User: My starting design is a 75-residue minibinder against a PilZ domain from Chthonomonas.

Target: MGKSRSTPTCFVERRASARLKLTFPVEIAFRETEDWTVTNGVEIGAGGLRFLYPHEIAPTTSMKVRFILPTPSGNASFQFRATVLRCQQLLTLTDTLFEIAAKFDISSIEEALRLEQTLIYQLTTTQ

Starting binder: MKYDSYKSIAILEDNKSILIIFQLYNKGKFKKNISFNTPVNGEFKDKEEAKKAMKEVADEAEKKLKEILEKEEKQ

This is the structural model for those sequences.
């Protein structure tokens, strides 16, 4: 439980637009229904995210995404429409799995800023 | 918190790392992920060699997972 003995050699990467490689739950829904499916997010930035899915999703497909990210004051929830940009099959040990890259379709400047601020916080605390 | 099962996912990410994700469940409900990232030097000659390395990394990660879970399950 002692604190790390070694001085962290970590370097907060601030050159890229708040892009984080982390594993986090991402829920998706393809229709107006509330049939949310939990997926594994593996990367997120201000413009979009990547997640793992057992089926292909065609580029240009529209969907809703929602997720929770921690902040100093607690958890922040986000929900956006997103558009699939890429679908790539991954090398895995077992069954078929795809990595889906999607861009956020954010019309609210306030929401875009809130997401960006949260991602910046994540960058500074994950180091 | 008590988990009664988990599933694992192993992927080779960008030919630069092996990502192992454990999905923890209780009573059929997803509770959280625990993941391990192991850098690789892009040394694999084919898919079979990559899968062998992924299996070894996944086995080691599972041992670490079990140690973590045992500590969390203390009375």
């Amino acid at each position: 439980m002692g604190k790390s003995r070694s001085t962290p050699t970590c370097f907060v990467e601030r050159r890229a637009s708040a892009r984080l490689k982390l594993t986090f739950p991402v829920e998706i829904a393809f229709r107006e229904t509330e049939d949310w499916t939990v997926t594994n997010g593996v990367e997120i930035g201000a413009g979009g995210l990547r997640f793992l899915y057992p089926h292909e999703i065609a580029p240009t497909t529209s969907m809703k995404v929602r997720f929770i990210l921690p902040t100093p004051s607690g958890n922040a929830s986000f929900q956006f429409r997103a558009t699939v940009l890429r679908c790539q099959q991954l090398l895995t040990l077992t069954d078929t799995l795809f990595e889906i890259a999607a861009k956020f379709d954010i019309s609210s400047i306030e929401e875009a800023l809130r997401l960006e601020q949260t991602l910046i916080y994540q960058l500074t605390t994950t180091q | 918190m008590k988990y009664d099962s988990y599933k694992s996912i192993a992927i080779l990410e960008d030919n630069k790392s092996i990502l192992i994700i454990f999905q923890l469940y209780n009573k059929g409900k997803f509770k959280k992920n625990i993941s391990f990232n192991t850098p690789v030097n892009g040394e694999f000659k084919d898919k079979e060699e990559a899968k062998k390395a992924m299996k070894e990394v996944a086995d080691e990660a599972e041992k670490k997972l079990k140690e973590i879970l045992e500590k969390e399950e203390k009375q």

How does it sit?

Reply: The binder's first strand pairs with target Leu91 through the backbone of Leu12, while Ile11 rests against target Leu52 and Leu90. Ala10 and the helix residues Lys47, Lys51, Met54 and Lys55 gather around the target's Leu91–Leu93 loop. The second and third strands cover target Thr23, Pro25 and Asn40. All structures and binding outcomes here are computed predictions, not measurements.

User: Is binding lower or higher after the binder swaps p.Phe30Asn and p.Lys51Arg?

Reply: Lower, by prediction, so the start remains the incumbent, the design to beat. Phe30, on the third strand, leans on target Pro25, whereas the polar Asn30 finds no steady partner. In the helix, Arg51 keeps target Leu91 but trades target Leu93 for a hydrogen bond to the target's Thr92 backbone. Lost nonpolar contact may be the cost.

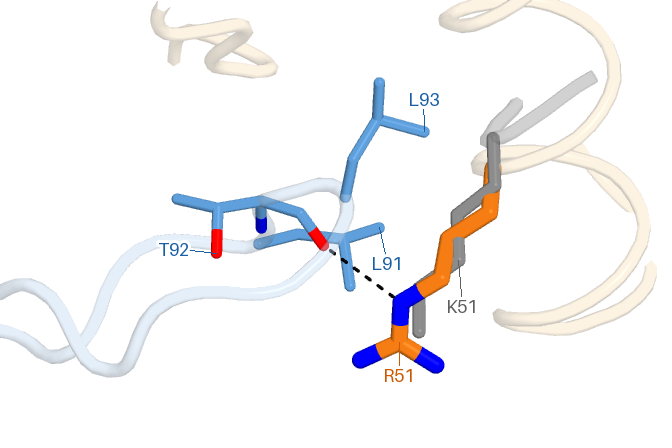
The swap p.Lys51Arg, old side chain gray and new orange, with target Leu91, Thr92 and Leu93 in blue. The close-ups each come from a single predicted structure, whose polar contacts are dashed; the text follows the consensus of the predictions, so the two can differ.

User: What is the impact of p.Gln23Glu with p.Lys55Arg on binding strength?

Reply: Predicted strength increases, and this mutant becomes the incumbent. On the second strand, Gln23 only grazes target Asn40, while Glu23 hydrogen-bonds to it, a carboxylate being a good acceptor for an amide. Arg55 lies against target Leu93 just as lysine does. The new bond is a plausible cause, though either swap could contribute.

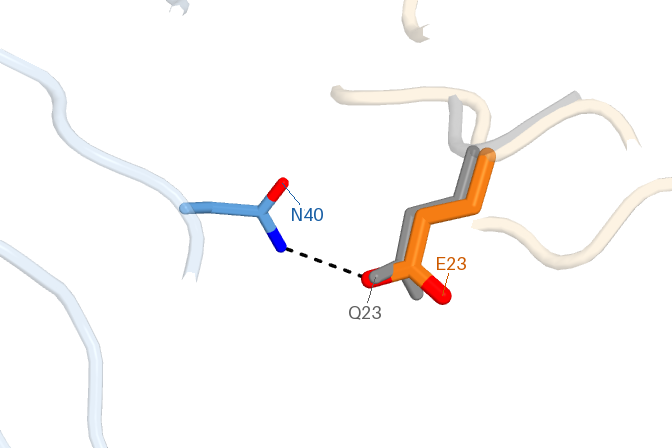
The swap p.Gln23Glu beside target Asn40.

User: Rate p.Glu23Gln with p.Asn33Thr as positive, negative or null for affinity.

Reply: Negative, the prediction says, so the incumbent stays. Glu23 and the third strand's Asn33 each lose a hydrogen bond to target Asn40. Thr33 still touches target Thr23 but is probably too short to bond as asparagine does.

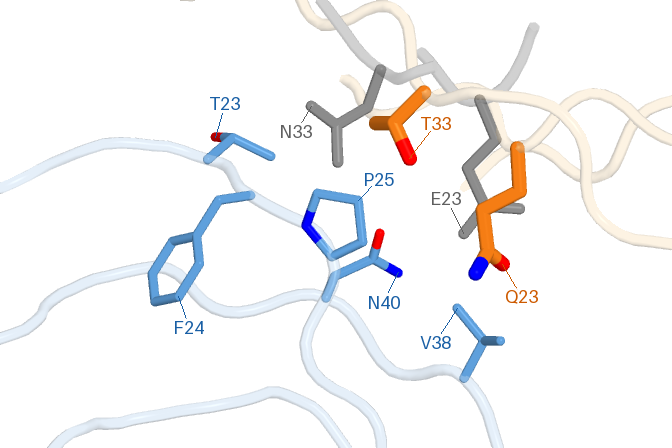
The swaps p.Asn33Thr and p.Glu23Gln near target Thr23, Pro25 and Asn40.

User: Is the p.Lys51Phe, p.Arg55Val mutant an upgrade or a downgrade?

Reply: A predicted downgrade. Phe51 retains target Leu91 and Leu93, and Val55 retains the latter, but binder Leu19 loses target Val42. The long stems of lysine and arginine may already supply the nonpolar surface these leucines need.

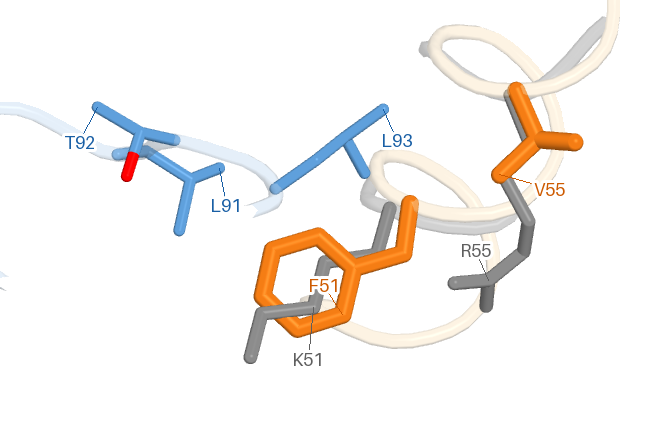
The swaps p.Lys51Phe and p.Arg55Val beside target Leu91, Thr92 and Leu93.

User: Is binding lower or higher after p.Ile11Phe and p.Asn33Leu?

Reply: Lower, as modelled. Phe11 keeps target Leu52 and Leu90 but drops target Thr92. Leu33 spreads over target Thr23, Phe24 and Pro25, yet cannot hydrogen-bond to target Asn40. Binder Leu19 and Lys51 also lose target Val42 and Leu91, respectively, suggesting a poorer overall fit.

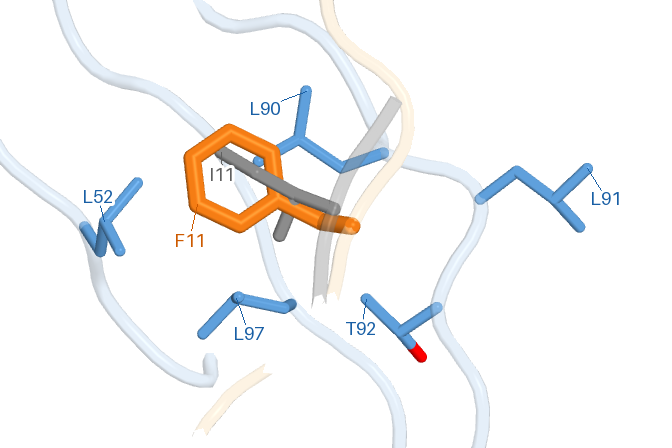
The swap p.Ile11Phe among target Leu52, Leu90, Thr92 and Leu97.

User: How do p.Leu12Arg and p.Ser35Gly affect binding strength?

Reply: Computed strength increases, and both swaps join the incumbent. Arg12 preserves leucine's backbone pairing and packing with target Leu91. Gly35 gives up serine's hydrogen bond to target Thr23, but nearby Asn33 now reaches target Phe24 and Pro25 and bonds to the former's backbone. Removing a side chain may let the third strand settle closer, although neither swap is tested alone.

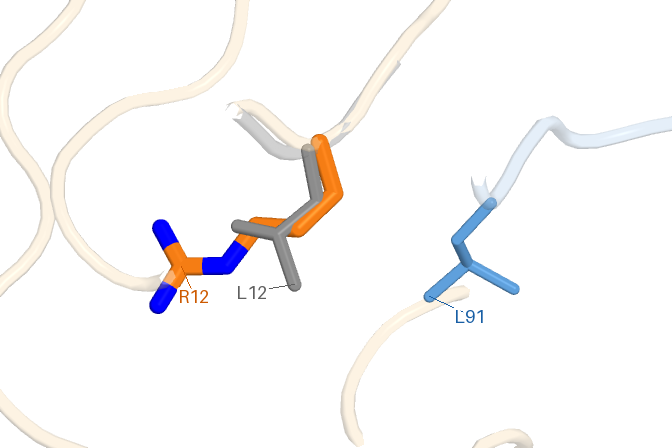
The swap p.Leu12Arg beside target Leu91.

User: Is p.Ala10Tyr with p.Met54Lys positive, negative or null for affinity?

Reply: Strongly negative in the prediction, so the incumbent holds. Ala10 and Met54 both meet target Leu93, with Met54 also covering target Leu91 and Thr92. The mutant cannot be placed reliably, so crowding by tyrosine and a charge among leucines are only plausible explanations.

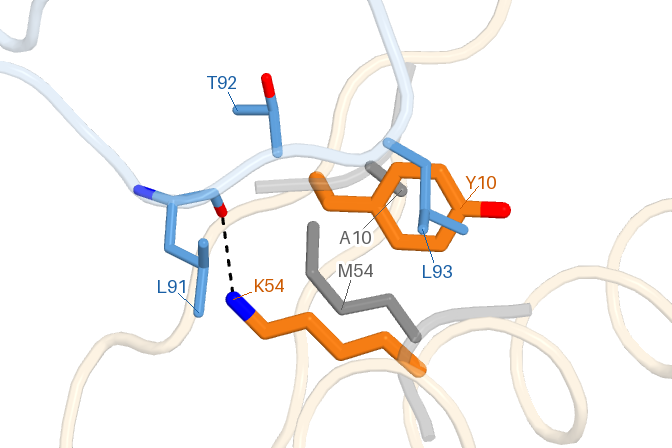
The swaps p.Ala10Tyr and p.Met54Lys with target Leu91, Thr92 and Leu93.

User: Is p.Gly35Leu with p.Lys51Leu an upgrade or a downgrade?

Reply: A large predicted downgrade. Position 35 goes from skimming target Thr23 to contacting target Leu22, and position 51 switches from target Leu93 to Leu91. Binder Glu13 gains a salt bridge to target Arg50, but Asn33 loses its backbone bond, and Leu19 and Ile21 lose target Val42 and Asn40, respectively. Bulk at 35 may wedge the sheet away.

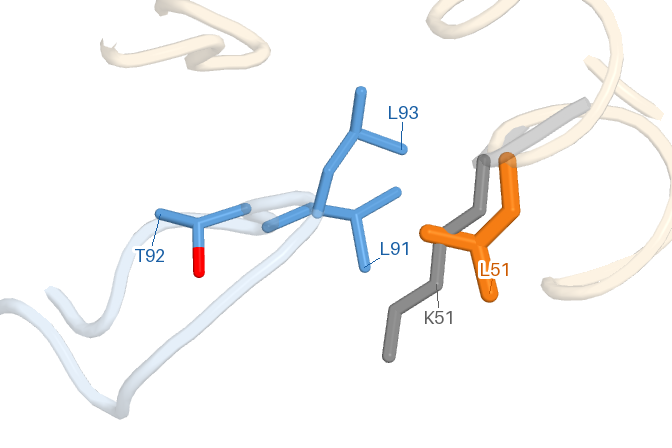
The swap p.Lys51Leu near target Leu91 and Leu93, with the old binder laid onto the new pose.

User: Is binding lower or higher after p.Glu13Arg and p.Ile21Val?

Reply: Neither; predicted binding is essentially the same, and the incumbent stays. On the first strand, Glu13 sits near the like-charged target Glu99, whereas Arg13 forms a salt bridge with it and touches target Val42. Val21 keeps isoleucine's contacts with target Thr23 and Asn40. The contacts don't explain why better charge pairing brings no gain.

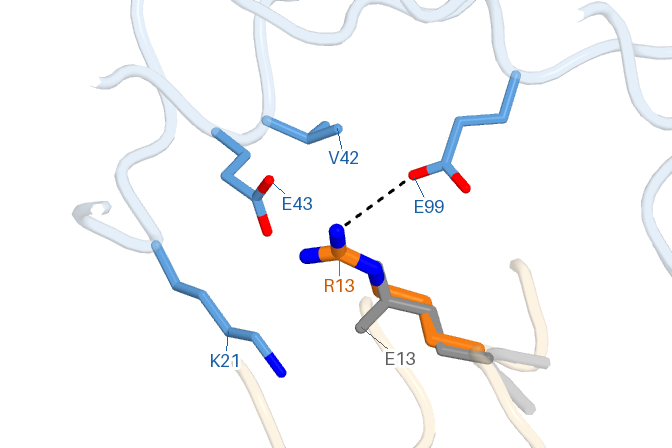
The swap p.Glu13Arg with target Lys21, Val42, Glu43 and Glu99.

User: What do p.Glu23Gln and p.Phe30Ile do to binding strength?

Reply: Modelled strength decreases sharply. Phe30 spans target Pro25 and Val38, while Ile30 reaches only the valine. Gln23 still hydrogen-bonds to target Asn40 here. Aromatic rings stack well on proline, so the missing ring is a suspect, though the lost charge could also matter.

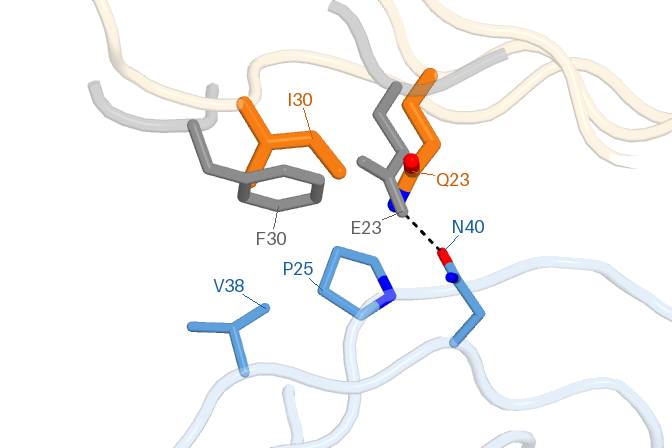
The swaps p.Phe30Ile and p.Glu23Gln with target Pro25, Val38 and Asn40.

User: How would you rate p.Asn33Ser with p.Lys51Leu for affinity?

Reply: Strongly negative, as computed. Ser33 keeps the bond to target Asn40 but loses asparagine's hold on target Thr23, Phe24 and Pro25. Leu51 adds contact with target Leu91, and the binder shifts. Serine seems too small to bridge both target strands.

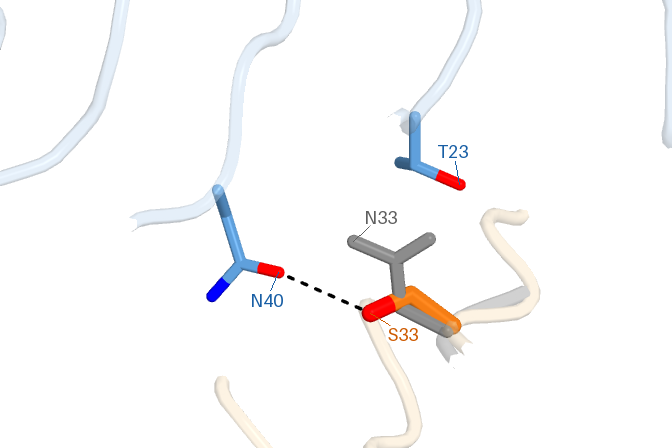
The swap p.Asn33Ser near target Thr23 and Asn40, with the old binder overlaid on the new pose.

User: Upgrade or downgrade for p.Arg12Glu with p.Arg55Pro?

Reply: A steep downgrade is predicted. Glu12 still pairs with target Leu91 and Pro55 still meets target Leu93, but the binder moves and Asn33 loses its bond to target Phe24. Proline may distort the helix, and the charge reversal may contribute.

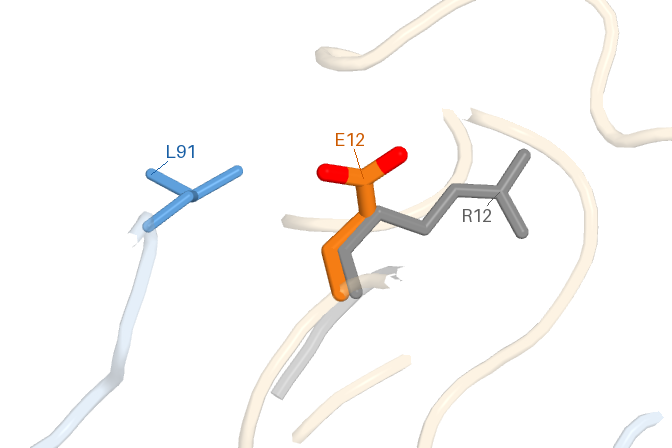
The swap p.Arg12Glu beside target Leu91, with the old binder laid onto the new pose.

User: Do p.Arg12Val and p.Gly35Val leave binding lower or higher?

Reply: Much lower, by prediction. Val12 loses the backbone pairing with target Leu91. Val35 presses on target Thr23, while Asn33 loses both that residue and its bond to target Phe24, again suggesting crowding. Binder Leu19 leaves target Val42, and a new salt bridge from binder Asp14 to target Lys21 does not compensate.

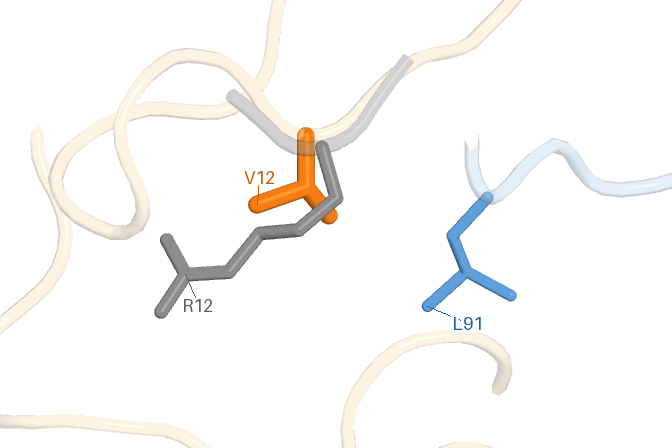
The swap p.Arg12Val beside target Leu91.

User: What is the impact of p.Ile21Tyr with p.Lys51Val?

Reply: Expected binding strength decreases greatly, and no trustworthy arrangement emerges. In the incumbent, Ile21 on the second strand nestles against target Thr23 and Asn40, and Lys51 reaches target Leu93. Tyrosine may be too large for that space, and valine generally suits helices poorly.

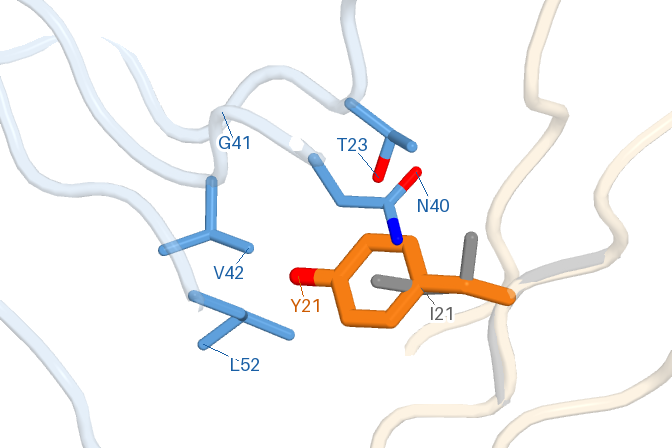
The swap p.Ile21Tyr near target Thr23, Asn40 and Val42, with the mutant laid onto the incumbent's pose.

User: Rate p.Ala10Met with p.Ile34Leu for affinity.

Reply: Strongly negative, as modelled. Met10 keeps target Leu93, and position 34 on the third strand stays peripheral. The binder repositions, gaining contacts that include a backbone bond from Gly35 to target Lys21, while Asn33 loses target Pro25. Methionine's bulk might force the move, but the contacts alone don't explain so large a drop.

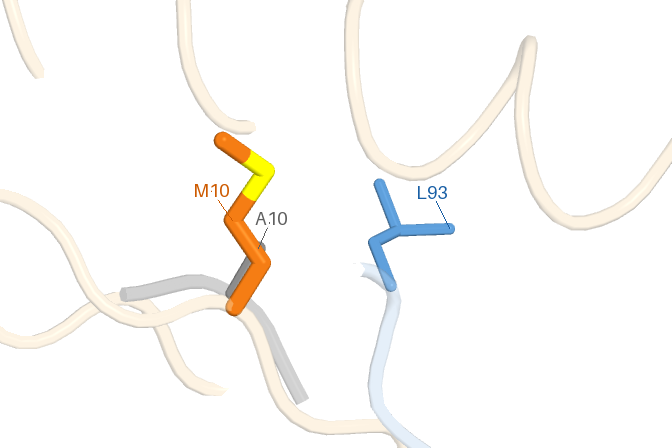
The swap p.Ala10Met beside target Leu93, with the old binder overlaid on the new pose.

User: Is the p.Ile9Glu, p.Arg55Val mutant an upgrade or a downgrade?

Reply: A large computed downgrade, with no dependable placement. The incumbent's Ile9, on the first strand, brushes target Asn40 and Leu97, and Arg55 lies along target Leu93. Glutamate may put a charge somewhere sheltered, and valine may weaken the helix.

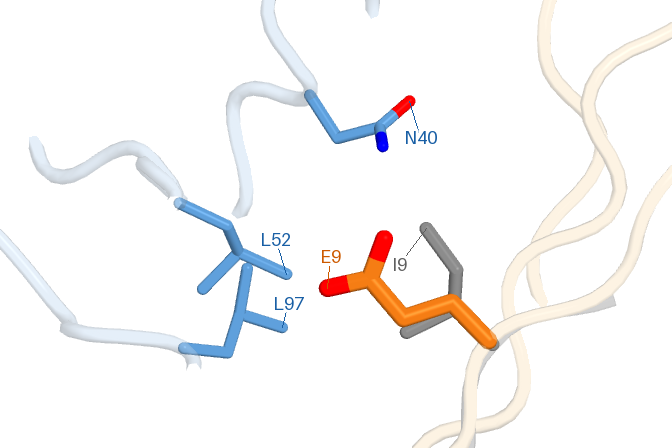
The swap p.Ile9Glu near target Asn40, Leu52 and Leu97, with the mutant laid onto the incumbent's pose.

User: Is binding lower or higher after p.Ile21Asn and p.Lys51Ile?

Reply: Far lower in the prediction, and the complex is too uncertain to read. Asparagine plausibly lacks the nonpolar surface Ile21 offers target Thr23 and Asn40, while branched Ile51 may fit target Leu93 less well than flexible lysine.

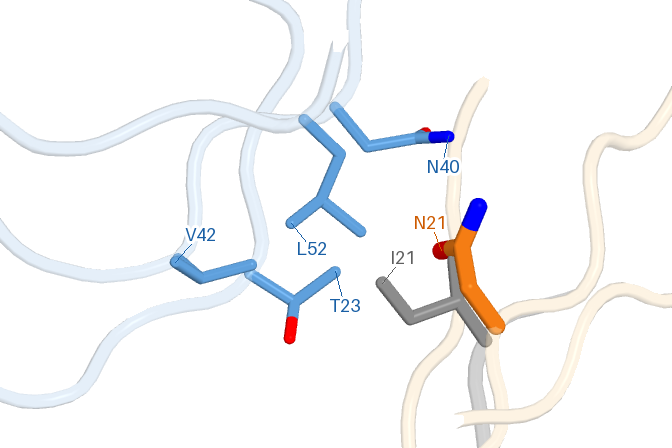
The swap p.Ile21Asn near target Thr23, Asn40 and Val42, with the mutant set on the incumbent's pose.

User: How do p.Glu23Gln and p.Asn33Thr affect binding strength in the present incumbent?

Reply: Predicted strength decreases sharply. Gln23 keeps the bond to target Asn40, but Thr33 only skims target Thr23, Pro25 and Asn40, without asparagine's hydrogen bonds. The pair costs more than before, perhaps because Asn33 now does more.

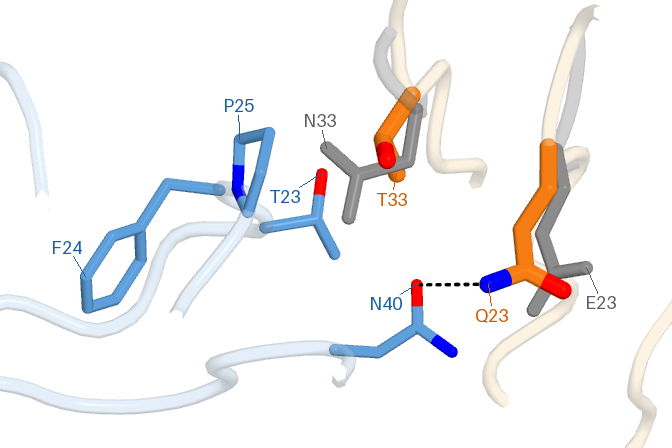
The swaps p.Asn33Thr and p.Glu23Gln with target Thr23, Phe24, Pro25 and Asn40.

User: Is p.Asn15Arg with p.Asn33Leu positive, negative or null for affinity?

Reply: Strongly negative, by prediction. The loop residue Asn15 has no steady partner, whereas Arg15 forms a salt bridge with target Glu43 but approaches the like-charged target Arg50. Leu33 retains only packing against target Phe24. The binder shifts, making new first-strand contacts while Ala10 loses target Leu93 and Ile11 loses target Leu52 and Leu90. Asparagine's hydrogen bonds may help hold the alignment.

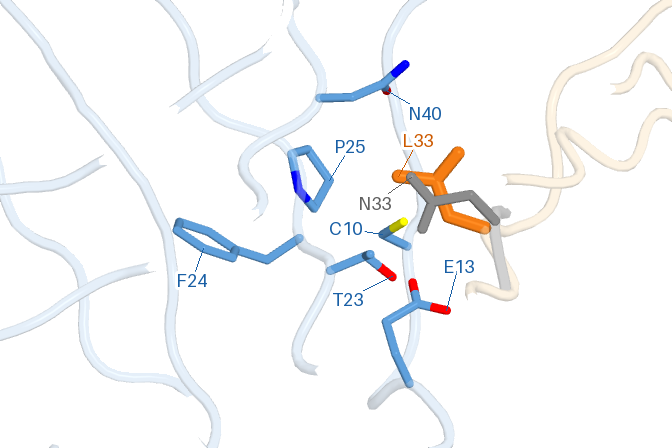
The swap p.Asn33Leu near target Thr23, Phe24, Pro25 and Asn40, with the old binder laid onto the new pose.

User: Which design comes out best?

Reply: The incumbent carrying p.Leu12Arg, p.Gln23Glu, p.Ser35Gly and p.Lys55Arg. It is predicted to bind far better than the start, with a confidently modelled interface.

Final binder: MKYDSYKSIAIREDNKSILIIFELYNKGKFKKNIGFNTPVNGEFKDKEEAKKAMREVADEAEKKLKEILEKEEKQ

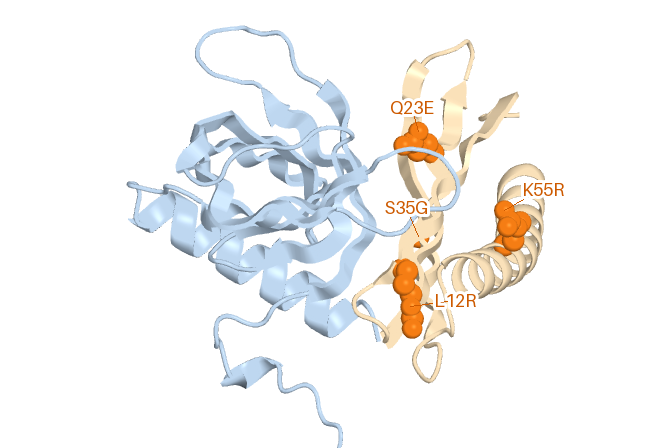
The whole final complex, target pale blue and binder pale orange, with side chains that differ from the start as orange spheres.

User: What does this target want from a binder?

Reply: The swaps all come in pairs, so individual preferences are inferences. At the target's Leu90–Leu93 loop, the predictions favor backbone pairing from binder position 12, where arginine serves, surrounded by a small Ala10, nonpolar Ile11 and Met54, and the long stems of Lys47, Lys51 and Arg55.

Across the target's strands, they favor binder Asn33, whose amide links the target's Phe24 backbone and Asn40, with glycine nearby at 35. They also favor Glu23 as an acceptor for target Asn40, an aromatic Phe30 over target Pro25 and Val38, and aliphatic side chains at binder positions 19 and 21.

The predictions disfavor mutants that replace Asn33 or Phe30, add bulk at 10, 11 or 35, put charge at 9 or 54, place tyrosine or asparagine at 21, or put nonpolar residues or proline in place of the long, charged helix residues at 51 and 55. No mutant with a new salt bridge comes out ahead, so close fit and well-placed hydrogen bonds appear to matter more here.